Student: The target is an OmpR/PhoB-type domain-containing protein from Burkholderiales: MRLPPTEHRLLAVLVVNASKVRTTPELLRMVWGPNQADNTHYLRIYIGRLKHKLKENPAQPQYLITETCVGYRFELP

The starting binder is a nanobody, numbered sequentially along its chain: EVQLVESGGGLVQPGGSLRLSCAASGSTFGVIYTAWYRQAPGKGRELVAGIVDGIETIYADSVKGRFTISRDNAKNTLYLQMNSLRPEDTAVYYCAFLIDDEYYYAIRPYWGQGTLVTVSS

The predicted pose of the binder on its target:
């Protein structure tokens, strides 16, 4: 498997709601459980790992889109 | 280069069933994500079902329990079994593969041309 379990879970959560923004609290809850809402920096780290594995261009991301101050969404262009 | 060809669409009555196929030609080595999307007239494309990392199946809430996605690696074909069809399932259905293509040193999405499903009495 190319993805470690946490990265796999994060990608699955994002793709099931493709084109819709998932808020940071939603993602933290869905991936790490209900008591992890304060781990925003870990979410950013795992998003960064996924972007690296998806070979995202930081200047022009195509698949994992940051919605500043809100969360993230997945696109399949 | 990968080409995807959908088939199996058609006209069906509510409550009926259809099985969509998406035959992939070319190398699908490095597939990360395979999925069916659909687009109804006047609407955007929406996810129907997907297979993440070749292992986890995911479904839109509107189709859970009625649709089943599967892949036959030997035939290089992605399937969507659609049961208990409803008029709101009417759309053009597209298959998509997201591939880590070593030849291009890039992650690349590939889409089929679509197959029409009409659910009408």
């Amino acid at each position: 498997m190319r993805l470690p379990p946490t990265e796999h879970r994060l990608l699955a959560v994002l793709v099931v709601n493709a084109s819709k923004v998932r808020t940071t609290p939603e993602l933290l809850r869905m991936v790490w459980g209900p008591n992890q809402a304060d781990n925003t920096h870990y979410l950013r780290i795992y998003i960064g790992r996924l972007k690296h594995k998806l070979k995202e261009n930081p200047a022009q991301p195509q698949y994992l889109i940051t919605e500043t101050c809100v969360g993230y969404r997945f696109e399949l262009p | 280069e990968v080409q995807l060809v959908e088939s199996g669409g058609g006209l069906v009555q509510p409550g009926g069933s259809l099985r969509l196929s998406c035959a992939a030609s070319g190398s699908t080595f490095g597939v990360i994500y395979t999925a069916w999307y659909r687009q109804a007239p006047g609407k955007g494309r929406e996810l129907v079902a997907g297979i993440v990392d070749g292992i986890e199946t995911i479904y839109a809430d509107s189709v859970k329990g009625r649709f089943t996605i599967s892949r036959d690696n030997a035939k290089n074909t992605l399937y969507l079994q659609m049961n208990s069809l409803r008029p709101e399932d009417t759309a053009v259905y597209y298959c998509a593969f997201l591939i880590d293509d070593e030849y291009y040193y890039a992650i690349r999405p590939y889409w089929g041309q679509g197959t029409l499903v009409t659910v009408s009495s």

All structures and outcomes here come from computation, and none from measurement.

I'd welcome your opinion on whether L98→W pushes the binder's affinity up or down.

Tutor: Down, by prediction. L98, in CDR3, rests against the target's Y63 and L76. With tryptophan there, the binder has no reliable placement, perhaps because the large ring crowds that patch.

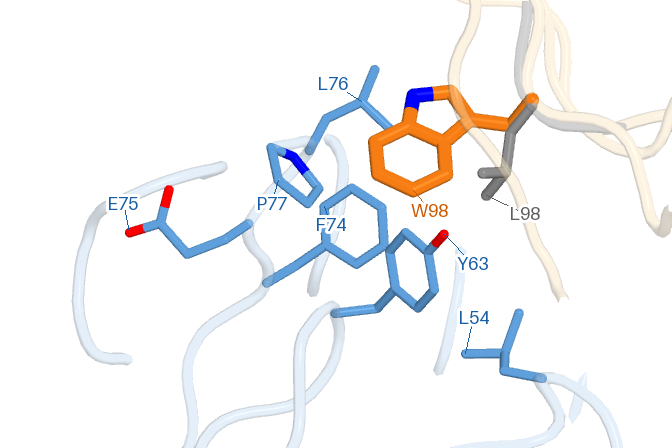
L98→W on the earlier pose near target Y63 and L76, with the old side chain gray, the new one orange and target residues blue. These views use one predicted model apiece and draw its polar contacts as dashes; the text counts only contacts that most of the models share.

Student: True or false: combining I32→K, D53→V, Y105→H and P109→K weakens binding.

Tutor: True, it is predicted to weaken. Binder I32, D53 and Y105 only graze the target, while P109 lies against target L76. Afterward, the binding arrangement is uncertain. Lysine beside a hydrophobic patch could be costly, but this candidate cannot separate the substitutions.

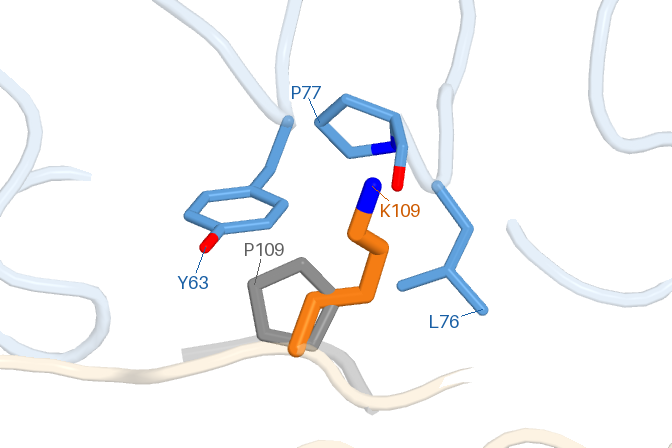
P109→K on the earlier pose, near target Y63, L76 and P77.

Student: What happens to binding if we go with I107→N?

Tutor: Nothing really; predicted binding is roughly unchanged. I107, in CDR3, touches target L54, K55 and Y63. Asparagine keeps the backbone hydrogen bond to Y63 and gives up packing against it, but adds a hydrogen bond to the target's K53 backbone. Those changes may offset each other. The starting design remains the current lead.

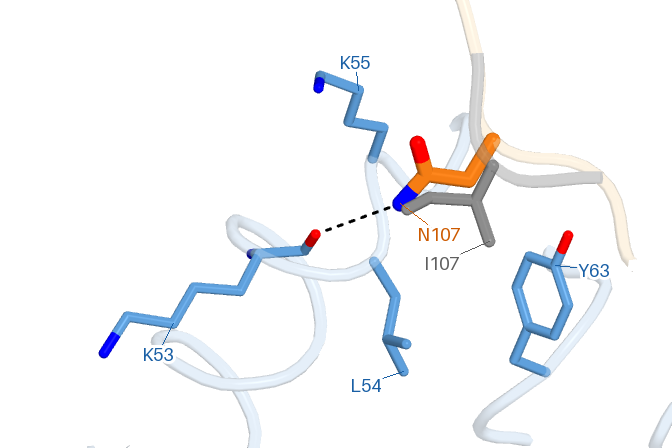
I107→N with target K53, L54, K55 and Y63.

Student: Does I32→K alone leave binding intact?

Tutor: No, it impairs predicted binding. I32, in CDR1, only brushes target L54, yet lysine leaves the complex without a dependable pose. Charge may be unwelcome near this hydrophobic surface. This substitution could account for the combined candidate's loss, though that does not clear its companions.

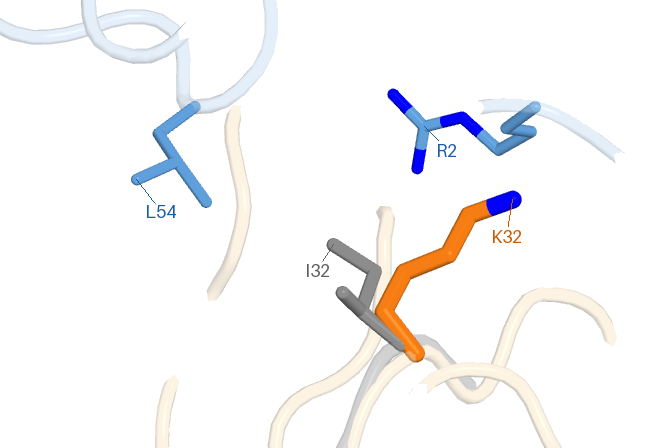
I32→K on the earlier pose, near target R2 and L54.

Student: Does I107→L push affinity up or down?

Tutor: Neither direction, the predictions suggest. Leucine retains the packing against target L54 and Y63 and the backbone hydrogen bond to Y63, losing the K55 contact. This pose seems tolerant at position 107, perhaps because that bond needs no particular side chain.

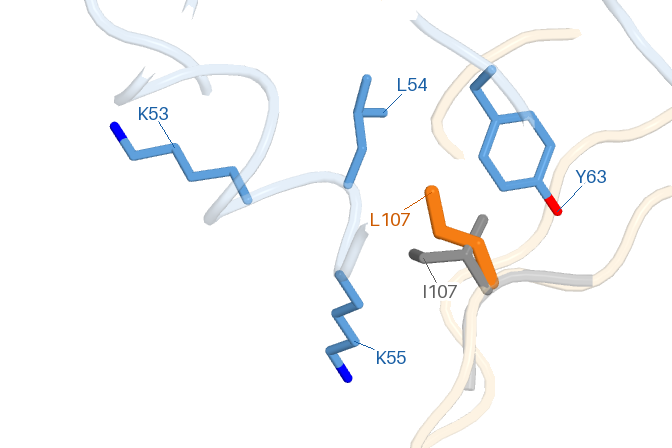
I107→L with target K53, L54, K55 and Y63.

Student: True or false: L98→V makes the nanobody a weaker binder.

Tutor: True, as modelled. Leucine reaches target Y63 and L76, whereas the shorter valine yields no trustworthy placement. Since larger and smaller replacements both lose out, leucine's size and shape probably matter.

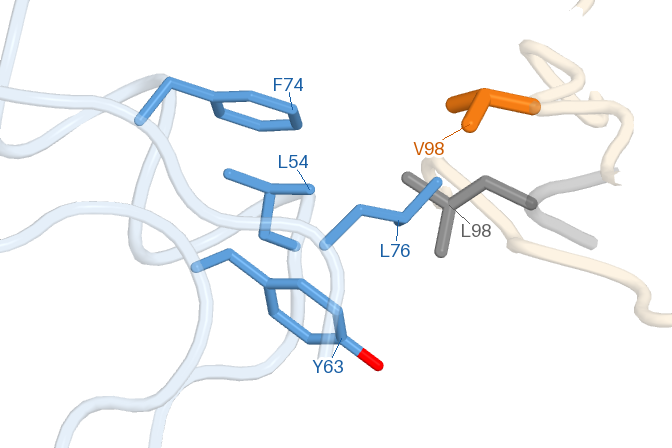
L98→V near target L54, Y63, F74 and L76.

Student: What happens if we go with Y105→N?

Tutor: Predicted binding improves, and this candidate becomes the current lead. Y105, in CDR3, grazes target K55, and asparagine only grazes M1 and K55. But the whole pose shifts: binder I32 now packs against target L11, and binder D53 replaces V52 against target H8, forming a hydrogen bond there too. The gain probably comes from this reseating.

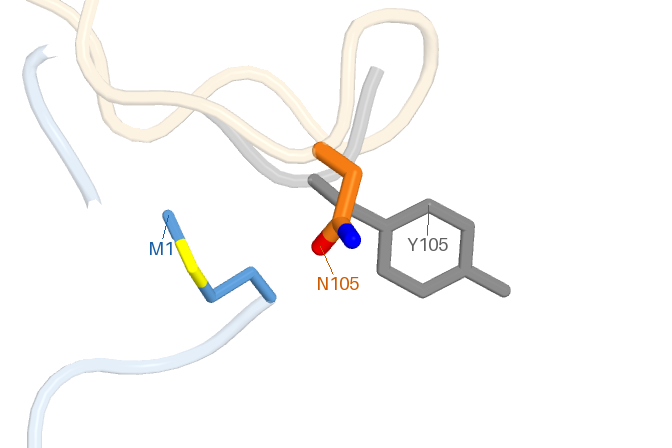
Y105→N near target M1, with the old binder laid onto the new pose.

Student: Does F29→D leave binding intact?

Tutor: No, computed binding suffers. Neither residue at this CDR1 position keeps steady contact with the target, so the effect seems indirect. The pose moves again, and despite some new CDR2 packing, binder I32 leaves target L11, while binder D53 and D100 lose their hydrogen bonds to target H8 and the L3 backbone.

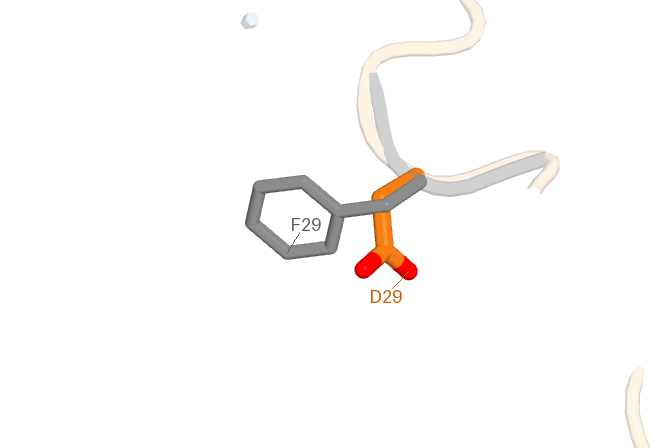
F29→D, with the old binder laid onto the new pose and no target residue close enough to draw.

Student: I'd welcome your opinion on whether E56→D moves affinity up or down.

Tutor: Down, in the prediction. E56, in CDR2, leans on target V16. Aspartate has the same charge but no lasting contact, so reach is probably what matters. A new hydrogen bond from binder E102 to the target's M1 backbone does not compensate.

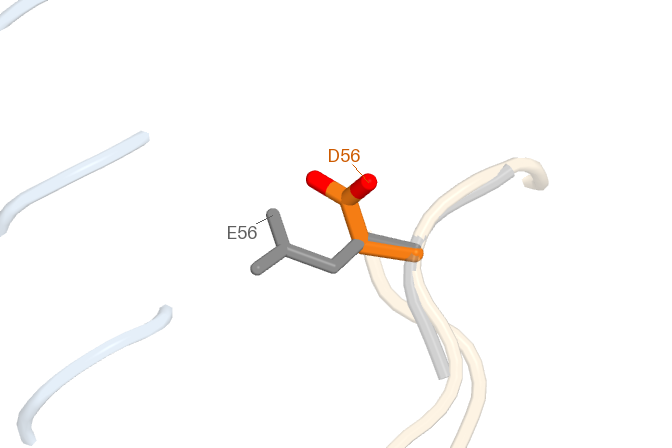
E56→D, with the old binder laid onto the new pose and no target residue near enough to show.

Student: True or false: D100→L weakens binding.

Tutor: False; predicted binding barely shifts. In CDR3, aspartate's hydrogen bond to the target's L3 backbone gives way to leucine packing against R2 and L3. Binder I32 and I55 gain contacts, while D53 trades its side-chain grip on target H8 for a backbone hydrogen bond. It looks like an even exchange, and the current lead stays.

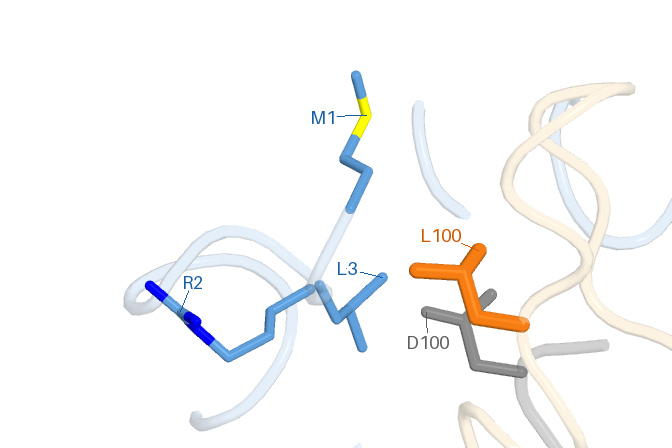
D100→L with target M1, R2 and L3.

Student: What happens to binding with I58→N?

Tutor: It is predicted to improve. I58, in CDR2, sits against target V16. Asparagine preserves that contact and adds a hydrogen bond to V16's backbone, while binder V52 gains packing against target V15. An amide plausibly suits this helix end, where backbone carbonyls often lack partners. The current lead now carries Y105→N and I58→N.

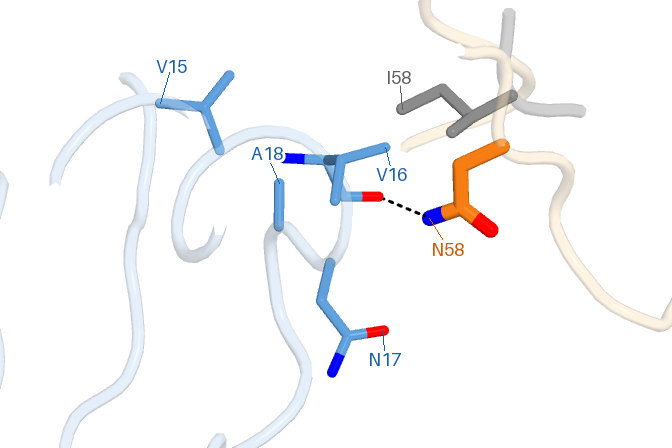
I58→N with target V15, V16, N17 and A18.

Student: Does combining F29→D, Y104→T, A106→Y and I107→L leave binding intact?

Tutor: Yes, and it improves it, by prediction, so all four enter the current lead. In CDR3, tyrosine at 106 extends alanine's contact with target K55 to K53 as well; aromatic rings can lie well along lysine chains. L107 keeps what isoleucine has in this pose: packing against target L3, L11, K53 and L54, and a backbone hydrogen bond with K53. Position 104 still has no steady contact.

Binder D29 brushes target R2, which also gains a salt bridge with binder E102, plus packing and a backbone hydrogen bond with D100. No single substitution can take the credit. F29→D alone is unfavorable in an earlier lead, so it either depends on context or is carried by the others.

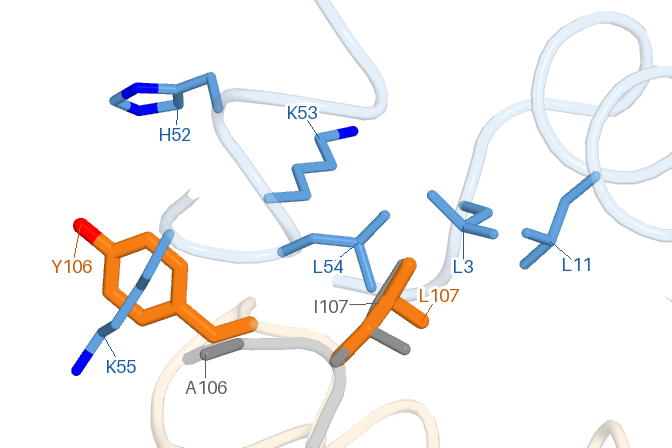
I107→L and A106→Y with target L3, L11, K53, L54 and K55.

Student: Does D53→R send affinity up or down?

Tutor: Far down, as predicted. D53, in CDR2, touches and hydrogen-bonds to target H8. Arginine has only a backbone hydrogen bond there and brings positive charge close to target R2. Repulsion may unseat the binder, whose I32, Y33 and V52 lose their contacts with target L11, L76 and V15, respectively.

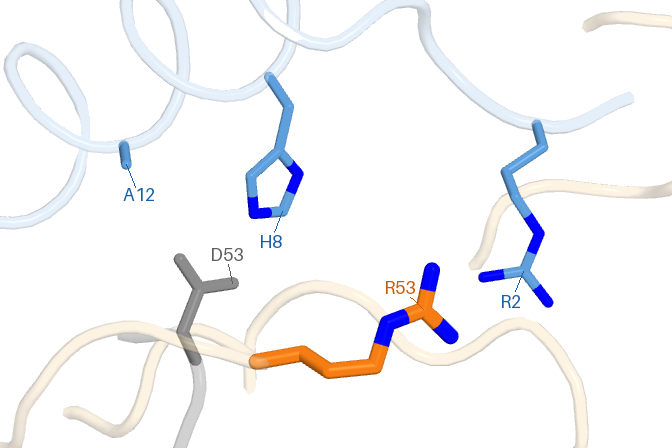
D53→R with target R2, H8 and A12.

Student: True or false: Y106→P makes it a weaker binder.

Tutor: True, it is predicted to become much weaker. Proline still touches target K53 and K55, but neighboring binder N105 loses its hydrogen bond to the target's M1 backbone. That seems too little to explain so large a drop; proline's rigid backbone may also strain CDR3.

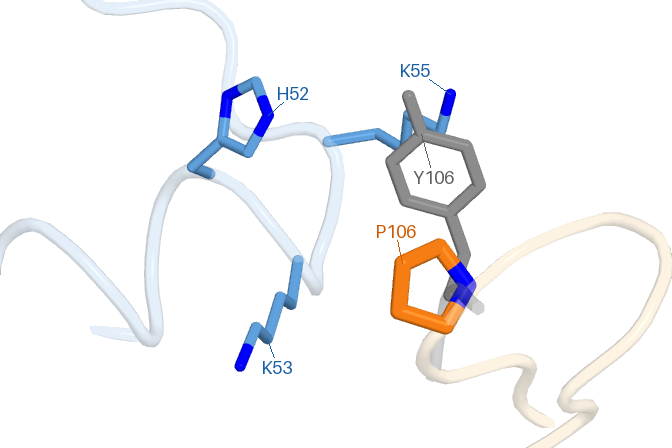
Y106→P with target H52, K53 and K55.

Student: What happens if we go with G30→W?

Tutor: Modelled binding gets weaker. G30, in CDR1, just skims target R2, and tryptophan presses against it. However, binder D100 loses its backbone hydrogen bond to R2, and binder I32 loses contact with target H8. The added bulk apparently disturbs more useful interactions than it supplies.

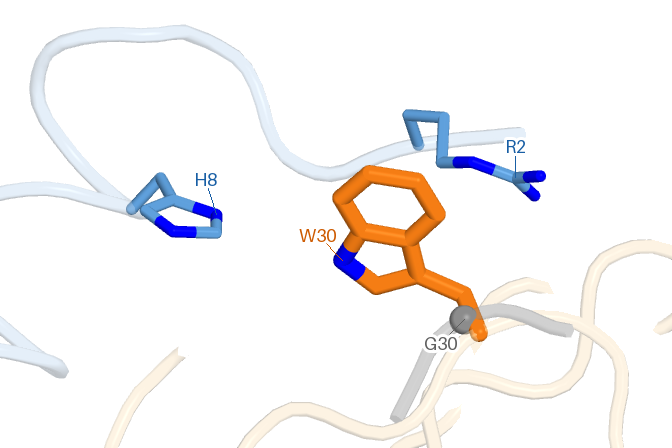
G30→W with target R2 and H8.

Student: Does the combination Y33→M, N58→Q, Y106→W and L107→G leave binding intact?

Tutor: No, it severely impairs predicted binding, and no convincing pose remains. All four positions touch the target in the current lead: Y33 at V15 and L76, N58 at V16, Y106 at K53 and K55, and L107 at the hydrophobic cluster around L54. Removing leucine's side chain is a plausible cause, but the blame cannot be assigned.

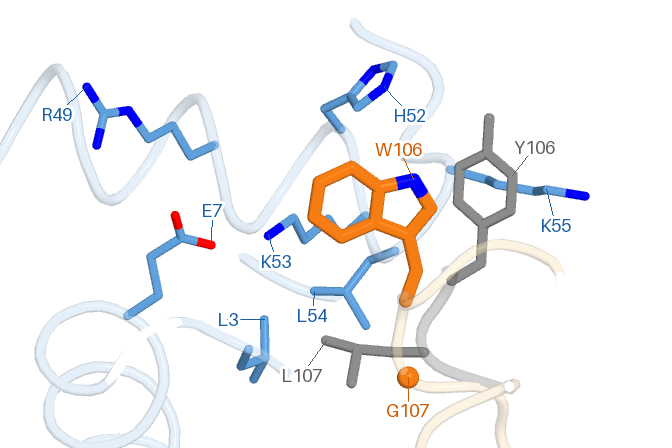
L107→G and Y106→W on the earlier pose, near target L3, K53, L54 and K55.

Student: Which design is best overall, and what does this target want?

Tutor: The best carries F29→D, I58→N, Y104→T, Y105→N, A106→Y and I107→L. It is predicted to bind far better than the start, with a confidently modelled interface.

Its sequence is: EVQLVESGGGLVQPGGSLRLSCAASGSTDGVIYTAWYRQAPGKGRELVAGIVDGIETNYADSVKGRFTISRDNAKNTLYLQMNSLRPEDTAVYYCAFLIDDEYTNYLRPYWGQGTLVTVSS

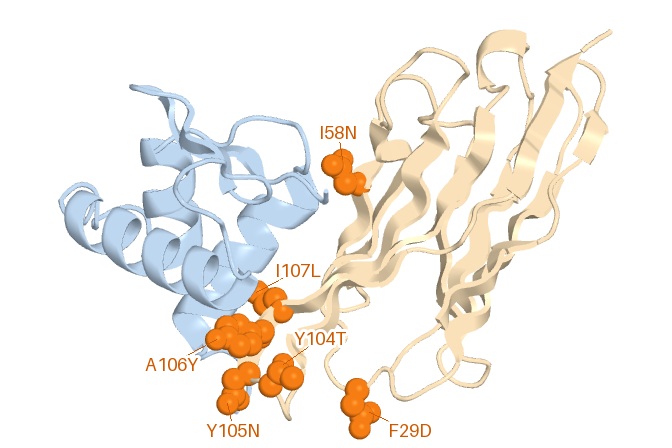
The whole final complex, with the target pale blue, the binder pale orange and side chains differing from the start as orange spheres.

The predictions favor nonpolar coverage of the target's hydrophobic surface. Binder I32 and L107 meet target L11, with L107 also reaching L3 and L54. Binder V52 covers target A12, V15 and V16, while binder Y33, Y37, P109 and W111 gather around target L76. Leucine is preferred at binder position 98, although it makes no steady contact in the final pose.

Around that core, they favor polar side chains. Binder N58 and N105 hydrogen-bond to the backbone of target V16 and M1. Acidic binder residues supply further links: D53 to target H8, E102 to R2, D61 to K20, and D100 to the L3 backbone, though leucine does about as well at 100. Binder Y106 offers a ring to target K53 and K55.

The predictions argue against positive charge at binder positions 32 and 53, tryptophan at 30, proline at 106, shortening E56, and resizing L98.